User: What chemical problem does this site on holo-[acyl-carrier-protein] synthase pose for a binder?

Reply: It is crowded with arginines and lysines, mixed with hydrophobic side chains and a few acids. A binder has to cover the greasy parts while giving nearby charges a partner or access to water.

User: Here is the target: MSSVSAAGATPPASPGCIAGIGMDLLRIERIERALARHGDRFAQKILGPEELAKFHARRRRDPARGVRFLATRFAAKEAFSKAIGLGMRMPMSWRRVQTLNALGGRPVLVIGAELADWFDARFGAAHVSITDESDMAAAYVIVERKPAPDGRP

And here is the starting design, a 70-residue helical minibinder: DDDDEIIAALKKEMKILIAIMRKFGPTEELMDAFFDAFVEVLVRTDDDDDDDDEELLQLRWEFYQFYYAV

A model of the two together, with the target as the first chain:
């Protein structure tokens, strides 16, 4: 007995909870090359203040971990920009969303004040997963529908 | 200024790369060249408001379509 509907494509953004999804897959070498060519100027254009502090701390211990930190956060910002349907257009920009860590190390998206009003008007929660393997960094973001004002299920 | 001329040349290169990838499909080399040009423009741009550069933002958005066009 099949529990999966195969009748046509299931509409995305159903009344359930998902409003958008985005992913990005990035060769770490691209980030490494950018850092080699432009130094900290590149990291400063991409990373928010808390991310930048973590980047410097990671790089001080192990330069390769700094590169991978930047690569995963670059990918996360890309994935987020796609999930919200804007790309890097106003009010979205690189530093206006950060991926930080909650207790236990779980990655969480922190939306900057300059973007928050736009985001909260359109979406509920945002969720991120990041990883890096071998030569690639990846990020996946989903954003939920904004909750209905009357609490309708 | 010298940066303005360099940025204009880099944007022209990015437009050409987009056109080639649209017609013939992306390759790692073409995507690397685009990424490098994009970063060069980004680091040369004033931090005050990168989001005012609609041309660069449009080029970046078009580039994203090649990552996920499957």
């Amino acid at each position: 007995m099949s529990s999966v509907s195969a009748a046509g494509a299931t509409p995305p953004a159903s009344p359930g909870c998902i409003a958008g999804i985005g992913m990005d897959l990035l060769r770490i070498e691209r980030i490494e090359r950018a850092l080699a060519r432009h130094g900290d100027r590149f990291a400063q254009k991409i990373l928010g203040p808390e991310e930048l502090a973590k980047f410097h701390a990671r790089r001080r211990r192990d330069p390769a971990r700094g590169v991978r930190f930047l690569a995963t956060r670059f990918a996360a910002k890309e994935a987020f920009s796609k999930a919200i349907g804007l790309g890097m257009r106003m009010p979205m920009s690189w530093r206006r969303v950060q991926t930080l860590n909650a207790l236990g190390g779980r990655p969480v998206l922190v939306i900057g004040a300059e973007l928050a009003d736009w985001f909260d008007a359109r979406f509920g929660a945002a969720h991120v997963s990041i990883t890096d393997e071998s030569d690639m960094a990846a990020a996946y973001v989903i954003v939920e529908r904004k909750p209905a004002p009357d609490g309708r299920p | 200024d010298d940066d303005d001329e360099i940025i204009a040349a880099l944007k022209k290169e990015m437009k050409i790369l987009i056109a080639i990838m649209r017609k013939f499909g992306p390759t790692e080399e073409l995507m690397d060249a685009f990424f490098d040009a994009f970063v060069e423009v980004l680091v040369r741009t004033d931090d005050d408001d990168d989001d005012d550069d609609e041309e660069l933002l449009q080029l970046r958005w078009e580039f994203y379509q090649f990552y996920y066009a499957v």

What kind of evidence do we have?

Reply: All structures and binding outcomes here are computed from modelled interfaces, not measured. Each candidate makes one or more swaps in the binder and is compared with the best design so far.

User: The binder's Q58, in helix 4, hydrogen-bonds to target R89. Is the Q58→H candidate a weaker or stronger partner?

Reply: Apparently neither, in the prediction. H58 finds no lasting partner, which suggests that the bond to R89 contributes little. The starting design stays.

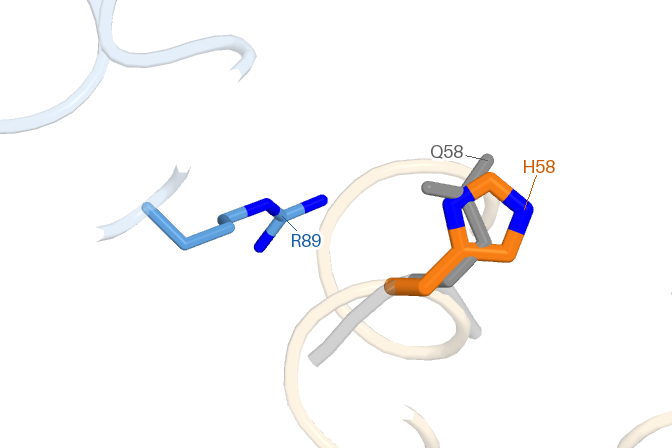
Q58→H beside target R89, with the old side chain gray, the new one orange and the target's residues blue. Dashes in these pictures mark polar contacts in a single prediction; some don't hold up in repeat predictions, and the text doesn't count them.

User: Y64, also in helix 4, lies against target E78 and K82 and hydrogen-bonds to E78. Is the binder worse after Y64→M?

Reply: No, predicted binding is about the same. Methionine touches both residues without the hydrogen bond, so the ring and its hydroxyl seem dispensable. Tyrosine stays for now.

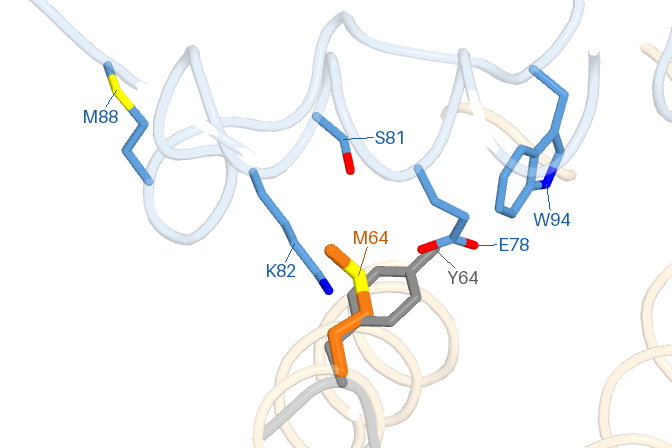
Y64→M with target E78, S81, K82, M88 and W94.

User: V43 in helix 2 nestles against target H38, R41 and F42, with a backbone hydrogen bond to R41. D50 in helix 3 forms a salt bridge with target K45. Does V43→H/D50→A strengthen binding?

Reply: No, predicted binding is far weaker, and both swaps are dropped. The model cannot place the binder reliably, so there are no new contacts to interpret. Histidine may crowd valine's niche, and alanine removes a charge, but their effects cannot be separated.

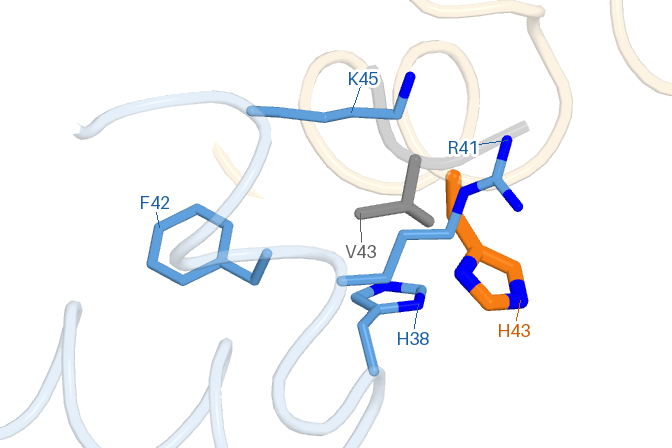
V43→H with target H38, R41, F42 and K45.

User: D36 in helix 2 pairs with target R33, while loop residue Y67 only grazes the area around target D24. Is binding preserved with D36→E/Y67→Q?

Reply: Yes, the prediction is essentially unchanged. E36 keeps the salt bridge and Q67 hydrogen-bonds to D24. Either acid seems able to reach R33, and neither swap is kept.

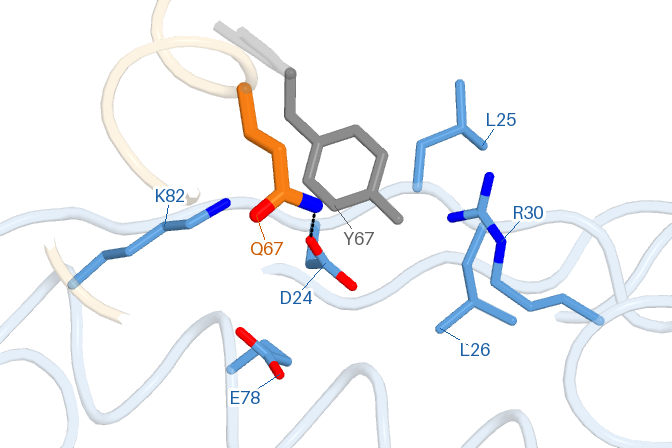
Y67→Q with target D24, L25, L26, R30, E78 and K82.

User: L42 in helix 2 rests against target K45 and I46. If L42→F were built, would it beat the best design so far?

Reply: Probably not; they are predicted to be even. The ring meets K45 and target W94, and the backbone bonds to K45. This may simply trade one hydrophobic contact for another, so leucine stays.

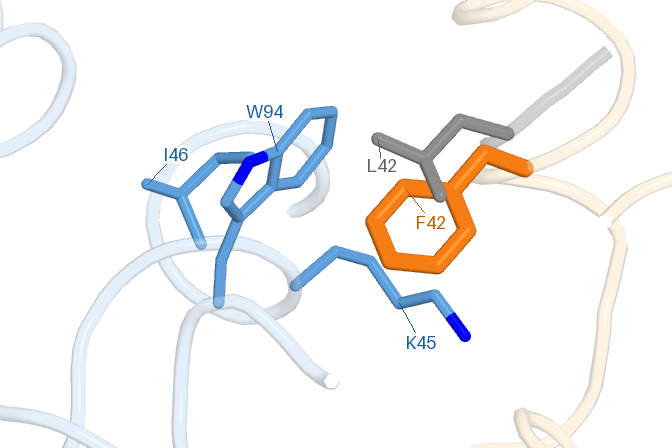
L42→F with target K45, I46 and W94.

User: In helix 4, L57 touches target M88 and R89, and R60 forms a salt bridge with target E78. Is L57→Q/R60→H predicted to bind more strongly?

Reply: Yes, it appears to, and this becomes the best design so far. Q57 keeps leucine's contacts and adds a hydrogen bond to the backbone of target M90. H60 hydrogen-bonds to E78 while settling against target M88 and W94. Both plausibly suit a mixed polar and greasy surface, though neither can take the credit alone.

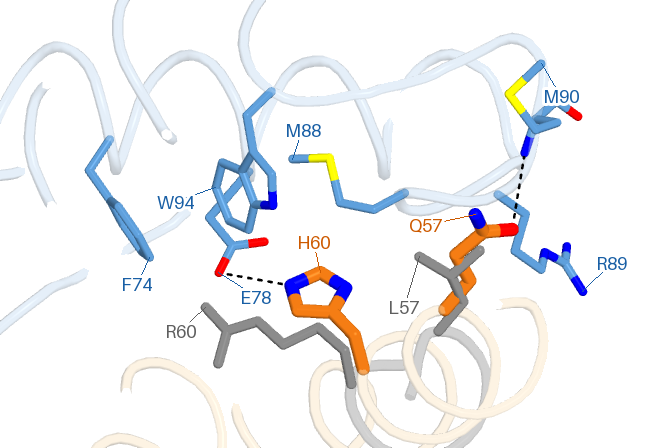
L57→Q/R60→H with target F74, E78, M88, R89, M90 and W94.

User: E28 in helix 2 pairs with target R27, and Y67 now lies against target D24. Is E28→R/Y67→L a weaker or stronger partner?

Reply: Neither, according to the model, so it is set aside. R28 sits near the like charge of R27 but finds a salt bridge with target E29, which may compensate. L67 has no consistent partner.

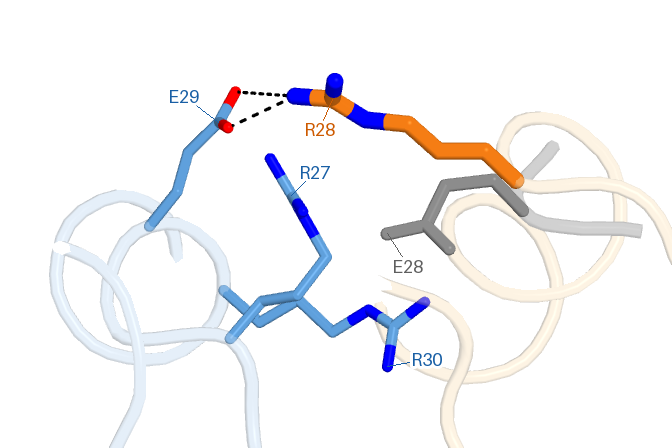
E28→R with target R27, E29 and R30.

User: D51 in helix 3 touches target M90 and pairs with target R96. Is the binder worse after D51→E?

Reply: No, it is expected to bind about equally. The longer acid also reaches target S93 and R95, while the binder's Q57 loses its bond to M90. The extra contacts bring no net gain, and aspartate stays for now.

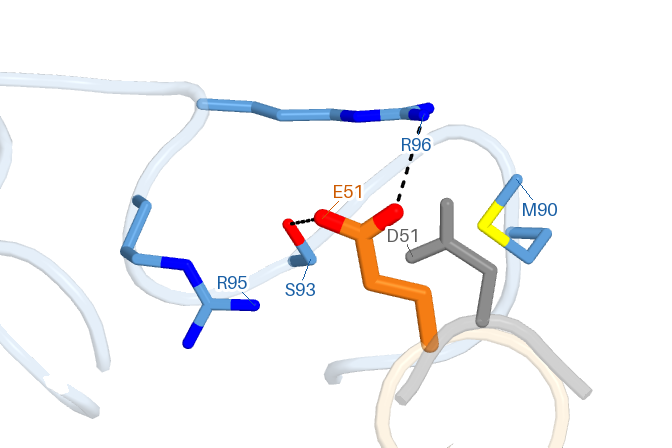
D51→E with target M90, S93, R95 and R96.

User: F35 in helix 2 lies against target R30 and F74. Does F35→K strengthen binding?

Reply: No, predicted binding gets much weaker. Lysine still touches R30 but loses F74 and puts a positive charge beside the arginine. Lost hydrophobic contact and repulsion probably both hurt, so phenylalanine stays.

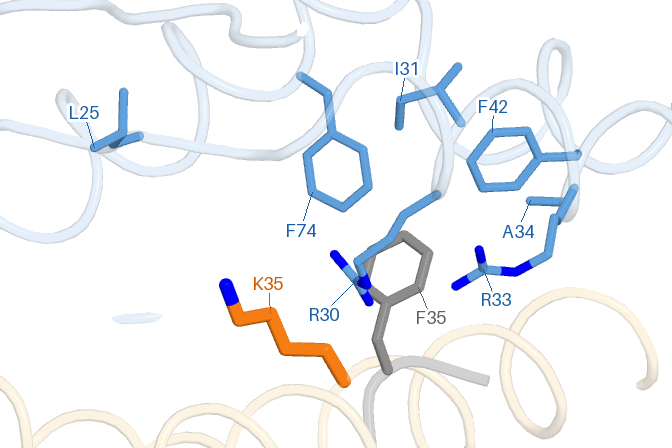
F35→K with target L25, R30, I31, R33, A34, F42 and F74.

User: Along helix 2, D32 pairs with target R27, R30 and R33, D36 pairs with R33, and F38 touches target W94. Is binding preserved with D32→K/D36→E/F38→Y?

Reply: Yes, the model has it essentially preserved. K32 gives up the salt bridges and sits near R33, which E36 still holds. Y38 keeps the W94 contact and adds a hydrogen bond. Position 32 may be exposed enough to tolerate a reversed charge, or the other swaps may compensate. None is carried forward.

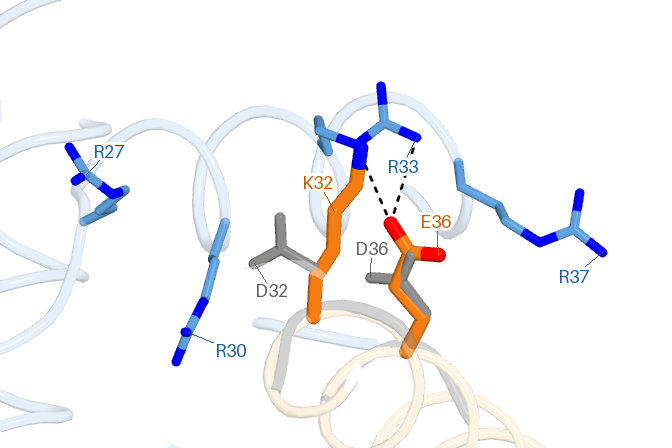
D32→K/D36→E with target R27, R30, R33 and R37.

User: D50 now forms salt bridges with target K45 and R95. Would D50→E, if built, beat the best design so far?

Reply: Most likely yes, by the prediction, and it takes over. E50 has the same partners, while the binder's D47 gains a salt bridge with R95 and its Y64 engages target E78. The extra methylene may let the acids fit this basic patch more comfortably, though the contacts don't settle it.

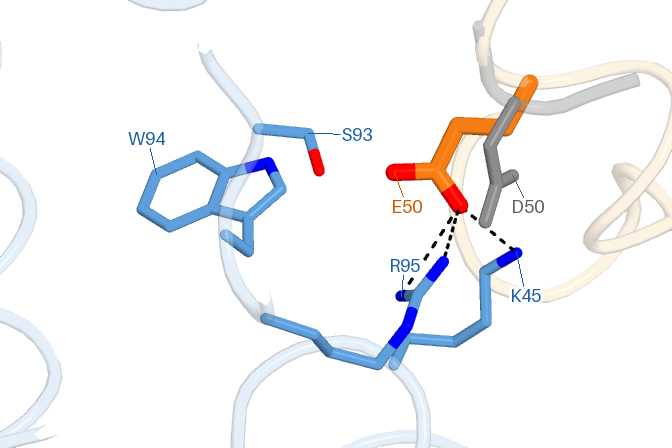
D50→E with target K45, S93, W94 and R95.

User: Y64 again touches target E78 and K82, with a hydrogen bond to E78. Is Y64→Q predicted to bind more strongly?

Reply: Yes, it appears stronger, and it is kept. Glutamine hydrogen-bonds to both E78 and target S81 while still touching K82. Methionine was only neutral in an earlier design, so the likely advantage is the amide, which can donate and accept hydrogen bonds, more than a slimmer shape.

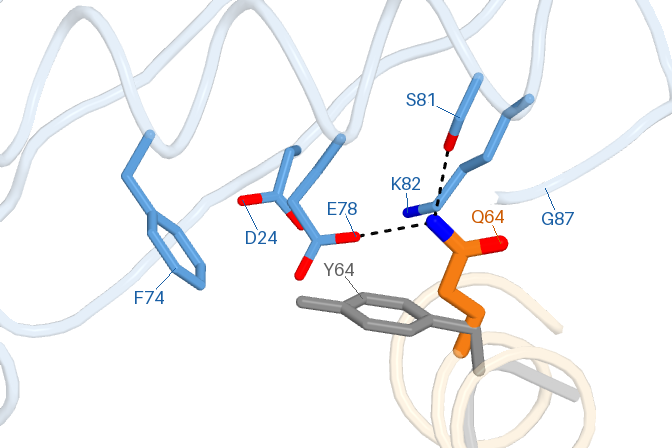
Y64→Q with target D24, F74, E78, S81, K82 and G87.

User: E28 pairs with target R27. Q57 touches target M88 and R89 and bonds to the backbone of target M90. Is E28→D/Q57→L a weaker or stronger partner?

Reply: Weaker, the model suggests, so both are dropped. D28 keeps its salt bridge, but leucine cannot make the bond to M90. That loss is a tempting explanation, yet the bond has vanished in other candidates without a net cost, and the shorter acid may contribute.

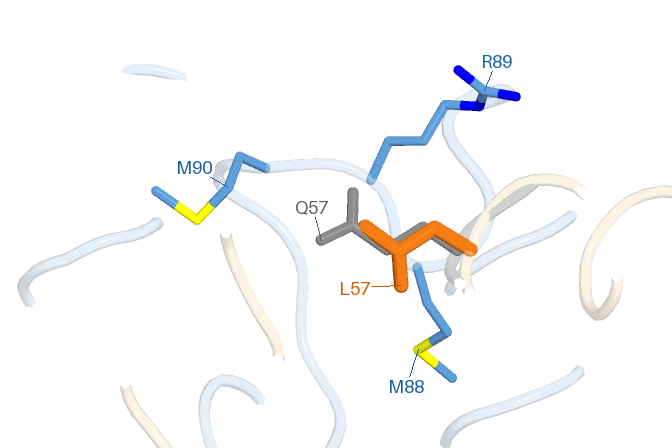
Q57→L with target M88, R89 and M90.

User: Near the binder's C-terminus, Y67 now touches target R30, and Y68 brushes the region around target D24 and K82. Is the binder worse after Y67→K/Y68→D?

Reply: No, computed binding is about the same. K67 forms salt bridges with target D24 and E78, and D68 with K82. On a probably mobile tail, these pairs may barely repay the cost of shedding water. The tyrosines stay.

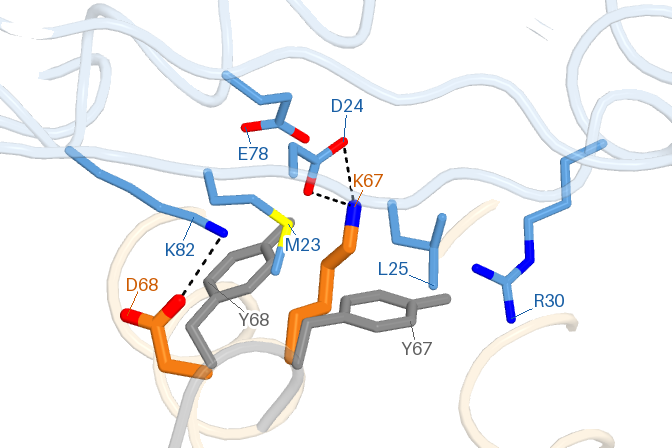
Y67→K/Y68→D with target M23, D24, L25, R30, E78 and K82.

User: R22 in helix 1 has no regular target partner, M31 in helix 2 skims target R30, and D51 meets target M90 and R96. Does R22→K/M31→I/D51→E strengthen binding?

Reply: Yes, it is predicted to, and all three are carried forward. The binder's I31 sits more firmly against R30, E51 keeps the same partners, and K22 still has none. D51→E alone was neutral earlier, which hints at isoleucine's closer fit, but that swap is not isolated.

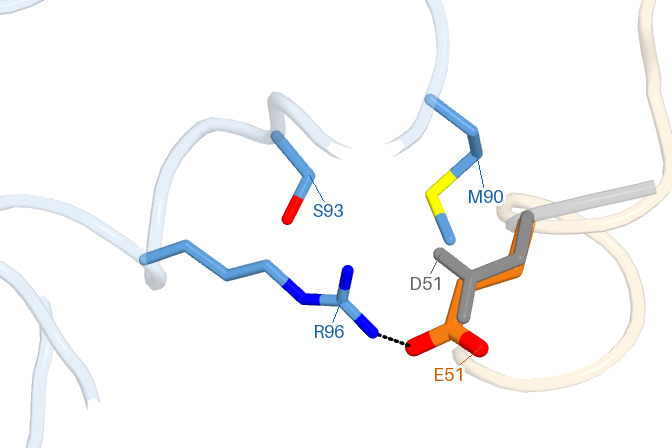
D51→E with target M90, S93 and R96.

User: E40 in helix 2 hydrogen-bonds to target H38, and L42 now touches target K45 and W94. Is binding preserved with E40→D/L42→F?

Reply: No, it is reduced in the prediction, and neither is kept. D40 holds H38 and adds a salt bridge with target R37, while the new ring also reaches target I46. However, the binder's T45 loses its backbone bond to target R41, and its E50 loses target R95, perhaps because the helix shifts. L42→F alone was neutral earlier, so the shorter acid or the combination may be responsible.

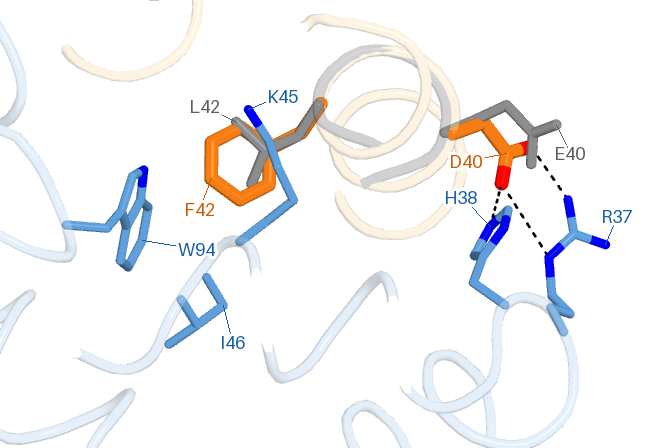
E40→D/L42→F with target R37, H38, K45, I46 and W94.

User: I20 in helix 1 makes no lasting target contact, and V39 in helix 2 touches target F42. If I20→A/V39→A were built, would it beat the best design so far?

Reply: Probably not; the model has them level. A39 still reaches F42, so a methyl group may be enough there, and A20 stays out of the interface. Both swaps are set aside.

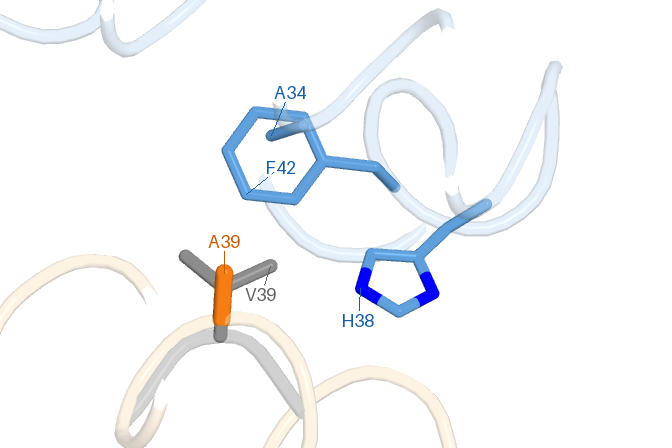
V39→A with target A34, H38 and F42.

User: E28 now pairs with target R27 and R30, and Q57 still touches target M88 and R89 and bonds to M90. Is E28→V/Q57→R predicted to bind more strongly?

Reply: No, it appears weaker, and it is dropped. V28 loses the salt bridges and hardly reaches either arginine. R57 hydrogen-bonds to target S93 and the backbones of M88 and M92, but brings positive charge to an already basic region. Either change could explain the decline.

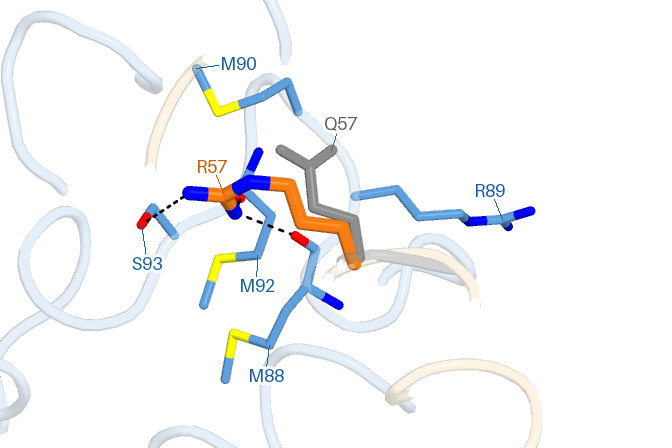
Q57→R with target M88, R89, M90, M92 and S93.

User: Which design comes out best overall?

Reply: The one carrying R22→K/M31→I/D50→E/D51→E/L57→Q/R60→H/Y64→Q. It is predicted to bind far better than the start, with a confidently modelled interface.

Its sequence is: DDDDEIIAALKKEMKILIAIMKKFGPTEELIDAFFDAFVEVLVRTDDDDEEDDEELQQLHWEFQQFYYAV

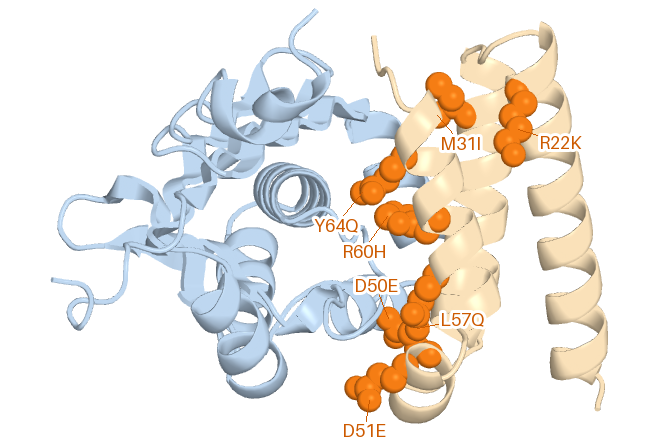
The whole final complex, with the target pale blue, the binder pale orange and side chains that differ from the start as orange spheres.

User: So what does this target want from a binder?

Reply: The predictions favor a hydrophobic face on helix 2, supported by acids. The clearest case is the binder's F35, against target R30 and F74. Around it, the binder's I31 meets R30, F38 and L42 meet target W94, and V43 fits beside target H38, R41 and F42.

For target K45, R95 and R96, they favor acids at binder positions 47, 50 and 51, with glutamate preferred at 50. Acids at 28, 32 and 36 face target R27, R30 and R33, though 28 and 32 seem more forgiving.

On helix 4, they favor neutral hydrogen-bonding side chains: Q64 for target E78 and S81, and the pair Q57 and H60 for the target's M88 to M90 loop and E78. The binder's W61 also covers the target's G85 to R89 stretch, but is never varied.

Above all, the predictions argue against lysine at 35 and against combining histidine at 43 with alanine at 50. Changing E28 and Q57 together, or pairing D40 with phenylalanine at 42, also lowers predicted binding, while extra salt bridges from the tail bring no computed gain.